# Side-chain swaps in a nanobody designed against a PVC group phosphoesterase

Target, a phosphoesterase from the PVC group (possibly a single domain): MASSGAALWRDGSPGTSQNRFSDFPDFGIARARRRGESGPMKVGILSDTHNHLRETRKALDALVQNGAQHLVHCGDVGEDVVDLISATCLEHGIEAHIAIGNCDRRPGEEAGFSPQPPKIVRAHAPAFVLAGKTCLAMHGDRPHPLGQALASGTFDYVFTGHTHAPADEHVGSTRLLNPGSAARSRLGPPSVALLDLATDEVAWLLL

Starting nanobody, numbered sequentially rather than by an antibody scheme: QVQLQESGGGLVQAGGSLRLSCAASGNTYNLVVMGWYRQAPGKEREFVAAITVNGRARYADSVKGRFTISRDNAKNTVYLQMNSLKPEDTAVYYCASVGQGYWGQGTQVTVSS

This is the structural model for those sequences.
Amino acid sequence: MASSGAALWRDGSPGTSQNRFSDFPDFGIARARRRGESGPMKVGILSDTHNHLRETRKALDALVQNGAQHLVHCGDVGEDVVDLISATCLEHGIEAHIAIGNCDRRPGEEAGFSPQPPKIVRAHAPAFVLAGKTCLAMHGDRPHPLGQALASGTFDYVFTGHTHAPADEHVGSTRLLNPGSAARSRLGPPSVALLDLATDEVAWLLL
Amino acid sequence: QVQLQESGGGLVQAGGSLRLSCAASGNTYNLVVMGWYRQAPGKEREFVAAITVNGRARYADSVKGRFTISRDNAKNTVYLQMNSLKPEDTAVYYCASVGQGYWGQGTQVTVSS
Repeated sequence: MASSGAALWRDGSPGTSQNRFSDFPDFGIARARRRGESGPMKVGILSDTHNHLRETRKALDALVQNGAQHLVHCGDVGEDVVDLISATCLEHGIEAHIAIGNCDRRPGEEAGFSPQPPKIVRAHAPAFVLAGKTCLAMHGDRPHPLGQALASGTFDYVFTGHTHAPADEHVGSTRLLNPGSAARSRLGPPSVALLDLATDEVAWLLL
Repeated sequence: QVQLQESGGGLVQAGGSLRLSCAASGNTYNLVVMGWYRQAPGKEREFVAAITVNGRARYADSVKGRFTISRDNAKNTVYLQMNSLKPEDTAVYYCASVGQGYWGQGTQVTVSS
């Protein structure tokens, strides 16, 4: 079906899986403006894949086909799925942040010494800036860090998982999103979310 | 692994000033939002101020206009300038990576009348 209605970039090019630019071509000096200042960003959000490769490949394909330019995984990923996400990111020229969930390998055992696969930032609660928006991903199984983040009012988005159920809430100035489980949904079919940071629209993709 | 170390606390008279520092070390790549929290005896820990890596700051209402948070990303250090201190500002002040679970050990600030 249709590729997503992905927002046209300011140069008019349709989005592709490789639609990341460091800068525009330089005819000299004057044309490098605006790339990092205003570009739209679609973020694919998934969670709780629990090492289910076939279901996760289906989810990643849906996100990429609908224009995801960055991936966020909210934990309980599974080690083979980490490699799948890395491979998907390499193929399409995108990057991913992966939160560590309660069913994942405990961080203290290998956290400081395990190499990250290409294109992946994996941490207990990675924080990052995308399109000027301050983002935090966490699994959500620990209520105190989530409460701390929400009370601060400094994150535009907090992405969570754990419940295997989609959710979309506003807590003060922060939007709290749970994409549901891409493999093991608790309430209805498996799901992922596609967030357009330029419009704040969320598209829920049922799998 | 991130370690956070506060310094700059102490005893000061009401109306005075103190500057707290928080040095971060270890794997500091993802310290996007850093903040200060405080806990007075017998009370729950409360939010004071936070700052993003791009310099956007927020403050609790009780400290707006008196406290200023800042950060030096090259030094991985966050500061809290506290002016016009009041006895009710007396607390242990904690540096934190907001939402990420890293906390300093705390530094005591005591404001006498």

All structures and binding effects described here were predicted by computation, and none is an experimental finding.

## Round 1: V98->T

According to the prediction, V98->T made the binder worse at holding the target. In CDR3, V98 had rested against the target's Q148 and F155, whereas the variant could not be placed reliably. Threonine resembles valine in shape but trades a methyl for a hydroxyl, which may be unwelcome beside an aromatic ring. V98 was retained.

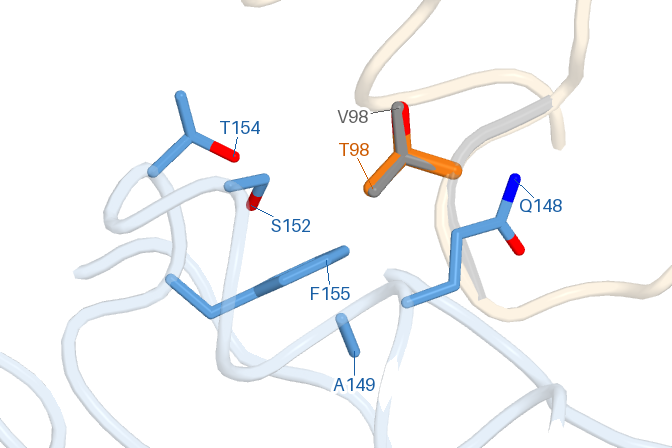
V98->T, with the variant laid onto the earlier pose near Q148, F155 and their neighbours (old side chain gray, new one orange, target residues blue). The close-ups each come from a single predicted structure, whose polar contacts are dashed; the text follows the consensus of the predictions, so the two can differ.

## Round 2: V32->M

V32->M probably impaired binding severely. The CDR1 valine had lain against the target's strand residues A127 and F128, and with methionine no dependable binding arrangement emerged. Both side chains are hydrophobic, so the likelier problem was methionine's extra length. The swap was dropped.

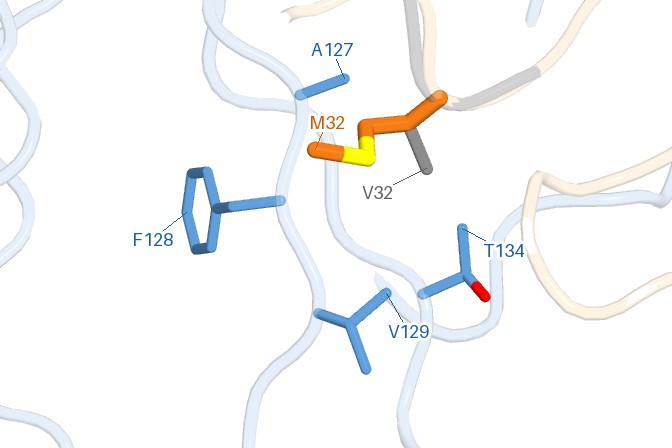
V32->M beside target residues A127, F128, V129 and T134.

## Round 3: A96->T

With A96->T, the binder was expected to grip the target more tightly than the starting design did. A96, at the base of CDR3, had only grazed the target's Q148, and threonine made no persistent contact with the target. The contacts did not explain the gain, although an effect on the loop's shape was possible. This variant became the best design so far.

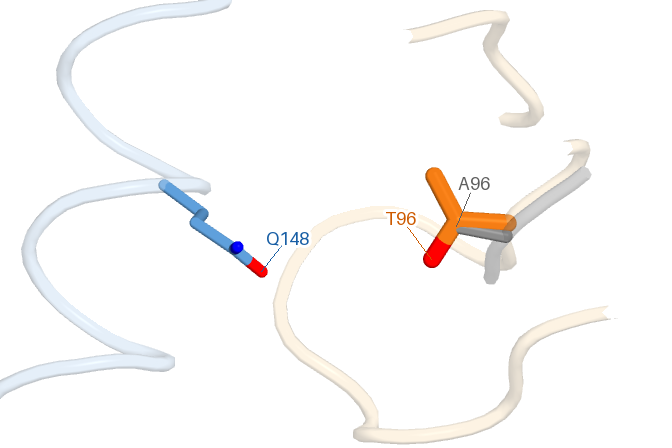
A96->T near the target's Q148.

## Round 4: V98->H

The model suggested that V98->H left affinity much lower than before. In the best design so far, this CDR3 valine leaned on the target's F155, but the histidine variant had no trustworthy placement. Histidine and threonine differ in size yet both add polarity, suggesting that the site favored a compact, nonpolar group. Valine stayed.

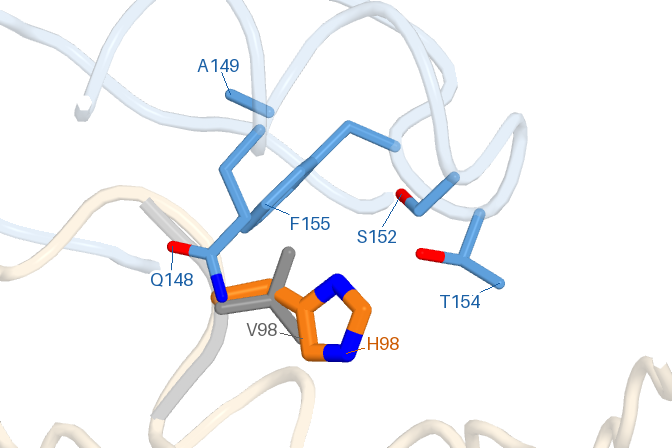
V98->H among target residues Q148, A149, S152, T154 and F155.

## Round 5: N54->L

Tighter binding was computed for N54->L. The CDR2 asparagine had brushed the target's V129 and G132, while leucine settled against G132. Glycine leaves its backbone accessible, and a nonpolar side chain could plausibly cover it without the cost of stripping water from an amide. L54 was carried forward alongside T96.

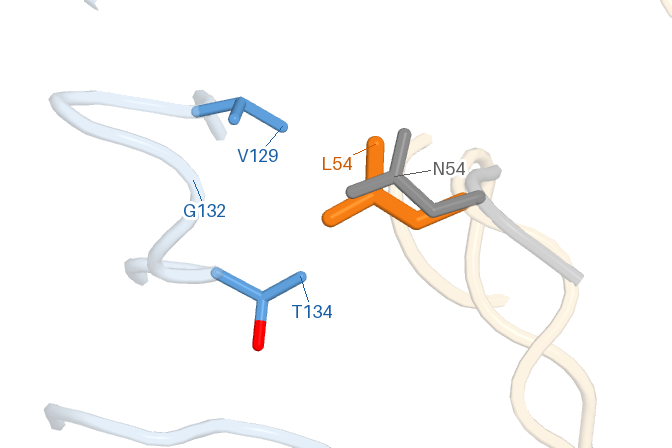
N54->L beside target residues V129, G132 and T134.

## Round 6: R58->E

By the prediction, R58->E left the binder less able to hold the target. R58, in CDR2, had hydrogen-bonded to the backbone of the target's S152 and lain across G153 and T154. Glutamate kept only the T154 contact, probably because it is shorter and cannot donate a hydrogen bond to a backbone carbonyl.

The binder also shifted, gaining hydrogen bonds from its Y37 and R56 to the target backbone at Q148 and T154, respectively. These apparently did not compensate, and R58 was kept.

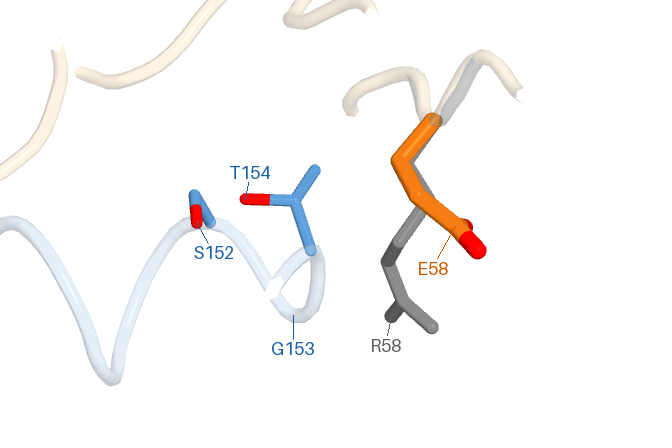
R58->E near target residues S152, G153 and T154, with the old binder laid onto the new pose.

## Round 7: G101->D

G101->D probably made little difference to binding. The CDR3 glycine had no lasting contact with the target, and aspartate reached the target's R142 only marginally, with no salt bridge despite their opposite charges. Elsewhere, the binder's Y29 came to rest on the target's V121, while its R56 lost a hydrogen bond to the target's T134. These changes may have offset each other, and the swap was not adopted in this round.

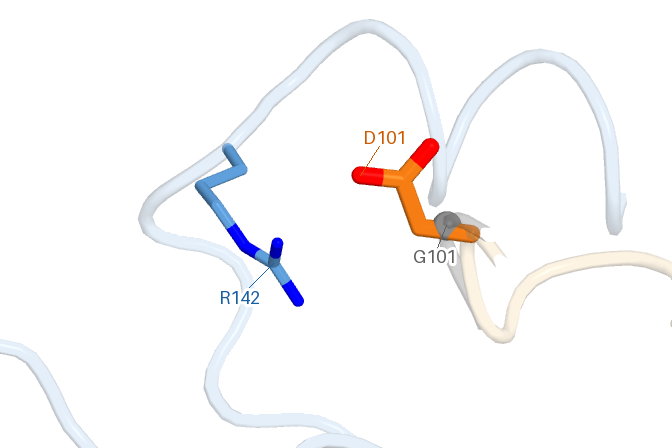
G101->D near the target's R142.

## Round 8: V53->I

After V53->I, the binder was expected to grip about as tightly as the best design so far. Both side chains at this CDR2 position merely skimmed the target's V129, so the added carbon seemed to find nothing more to cover. V53 remained.

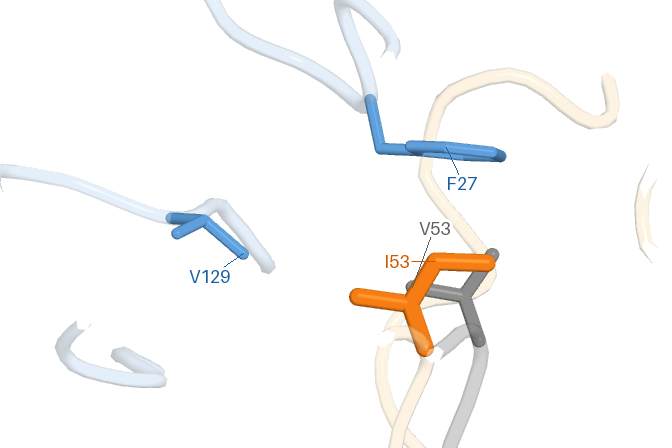
V53->I with target residues F27 and V129.

## Round 9: T52->L

The model indicated that T52->L left affinity far below its previous level. T52, in CDR2, had fitted against the target's T134 and T154, but leucine touched only T154 and the binder moved. Its V32 lost contact with the target's F128 and T134, and its L54 left G132.

In exchange, the binder's Q1 met the target's E110, and its Y37 hydrogen-bonded to the backbone of the target's Q148. The bulkier leucine appeared to have levered CDR1 and CDR2 away from the target's strands, and it was discarded.

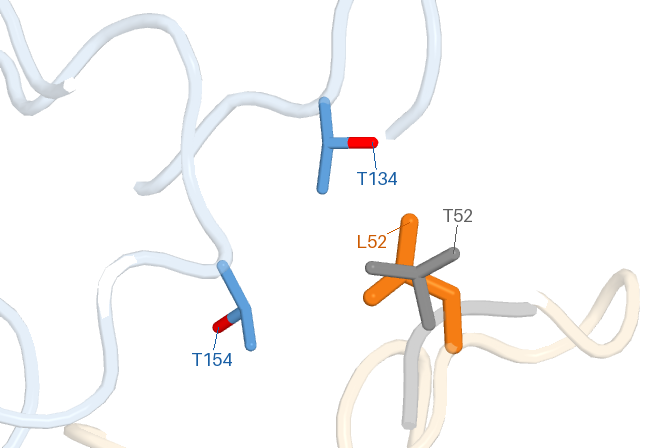
T52->L beside the target's T134 and T154.

## Round 10: V33->K

Much weaker binding was computed for V33->K. This CDR1 valine had sat against the target's loop residues T154 and F155, and the lysine variant could not be positioned with confidence. A long, charged side chain was presumably hard to accommodate where a short, nonpolar one had fitted. V33 was retained.

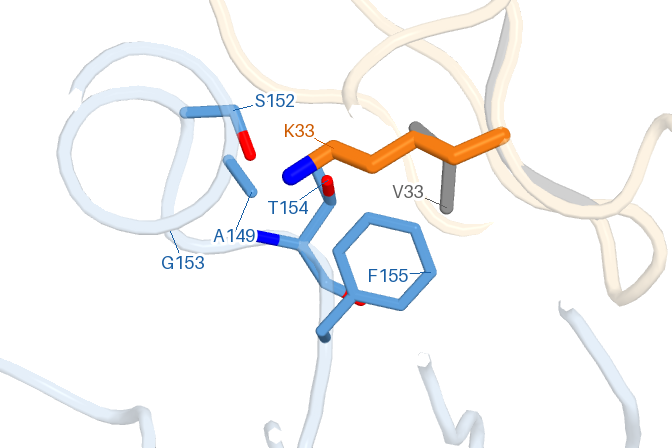
V33->K near target residues A149, S152, G153, T154 and F155, with the variant laid onto the earlier pose.

## Round 11: Y29->E

According to the prediction, Y29->E made the binder better at holding the target. The CDR1 tyrosine had made only glancing contact with the target's Q116 and V121, and glutamate, which is well suited to solvent, had no steady partner. Meanwhile, the binder's R56 gained a hydrogen bond to the backbone of the target's T154.

The benefit may therefore have been indirect, with the loss of a peripheral ring letting the binder seat better. E29 joined L54 and T96 in the best design so far.

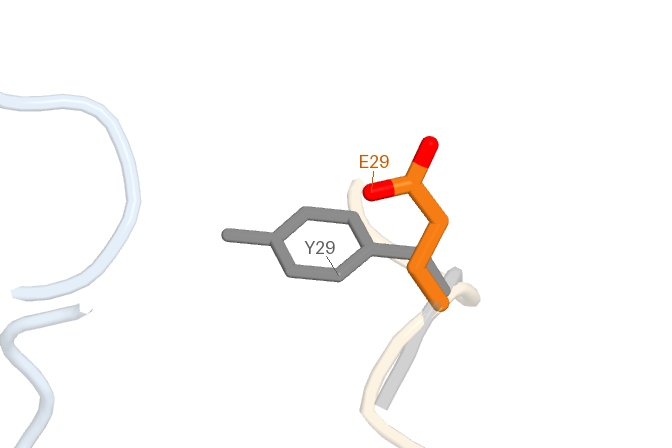
Y29->E, with the old binder laid onto the new pose and no target residue close enough to be drawn.

## Round 12: A50->F

A50->F probably weakened binding greatly. The CDR2 alanine had scarcely reached the target's T154, whereas phenylalanine pressed on both S152 and T154, and the binder's V32 gained contact with the target's F155. These added contacts did not account for the outcome. The large ring may have crowded its surroundings, and alanine was kept.

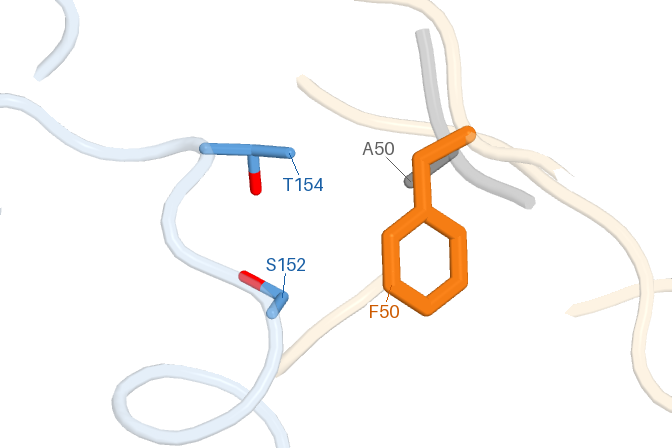
A50->F beside the target's S152 and T154.

## Round 13: V53->I

When V53->I was made in the design carrying E29, the expected grip was about as tight as that of the best design so far. The binder shifted on the target, but isoleucine, like valine, only brushed the target's V129. As in round 8, this CDR2 position seemed indifferent to the extra carbon, and V53 stayed.

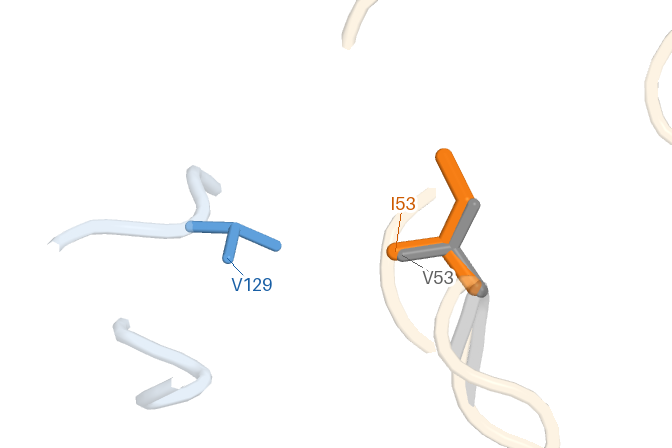
V53->I near the target's V129.

## Round 14: V33->I

The model suggested that V33->I reduced affinity sharply. Valine had again been lying against the target's T154 and F155, and no reliable complex was obtained with isoleucine. This swap preserved hydrophobicity and added just one carbon. Taken with the lysine result, it pointed to a tight limit on size at this CDR1 position, so valine was kept.

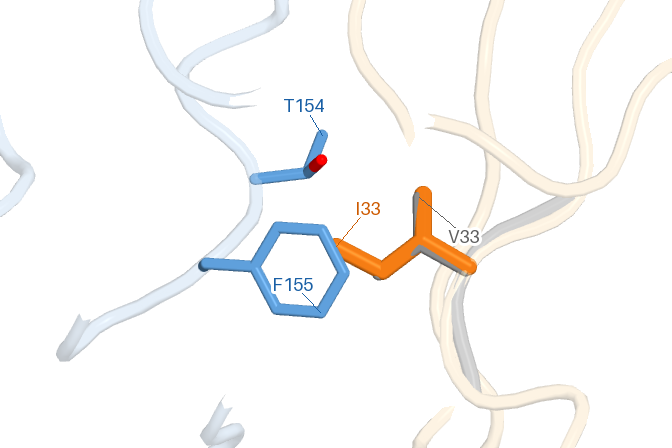
V33->I near the target's T154 and F155, with the variant laid onto the earlier pose.

## Round 15: G101->D

In the design carrying E29, tighter binding was computed for G101->D. Glycine had offered no sustained contact, while aspartate lay against P145 in a target helix. That contact, or a stiffer CDR3 once glycine was replaced, may have supplied the gain.

The same swap had been neutral in round 7, when the binder still had Y29, so its value seemed to depend on the surrounding design. D101 was carried forward.

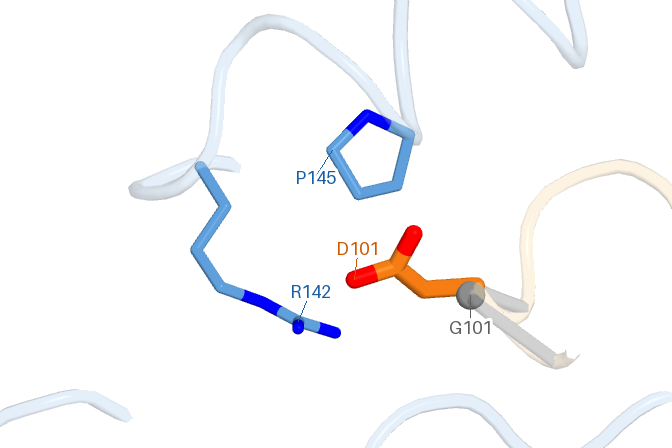
G101->D near the target's R142 and P145, with the old binder laid onto the new pose.

## The final design: Y29->E + N54->L + A96->T + G101->D

The best design overall came from round 15. It was predicted to bind far better than the starting nanobody, and its interface was modelled with confidence.

Final sequence: QVQLQESGGGLVQAGGSLRLSCAASGNTENLVVMGWYRQAPGKEREFVAAITVLGRARYADSVKGRFTISRDNAKNTVYLQMNSLKPEDTAVYYCTSVGQDYWGQGTQVTVSS

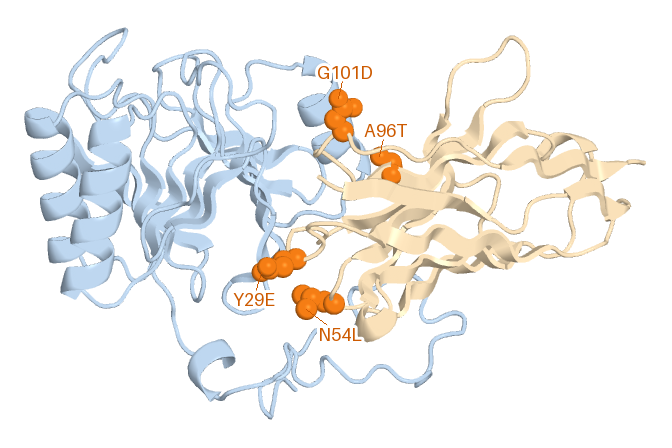
The whole final complex, with the target pale blue, the binder pale orange and the side chains that differ from the start shown as orange spheres.

## What the predictions favored against this target

The predictions favored compact side chains at the centre of the interface. In the final design, the binder's V32 met the target's A127, F128 and T134, and its V33 met T154 and F155. Its V98 lay against the target's Q148 and F155, and its T52 against T134 and T154. Every replacement tried at these positions was predicted to weaken binding, as was enlarging the binder's A50.

Around this centre, the modelled interface used hydrogen bonds, many to the target's backbone. The binder's R56 bonded to the target's T134 side chain and T154 backbone and formed a salt bridge with D156, while its R58 bonded to the backbone of A151 and S152. The binder's G99 and Q100 bonded to the target's Q148 and A125, respectively, and its framework Y37 rested on Q148. Of these, only R58 was swapped, and arginine was preferred to glutamate.

The predicted gains came from positions with little or no contact beforehand. They favored a nonpolar leucine at binder position 54, over the target's V129 and G132, and an aspartate at 101, against P145, in the design carrying E29. Glutamate at 29 and threonine at 96 were favored without steady contacts of their own, and position 53 accepted valine or isoleucine. The predictions argued against extra bulk at binder positions 32, 33, 50 and 52, polarity at 98, and an acidic side chain in place of R58.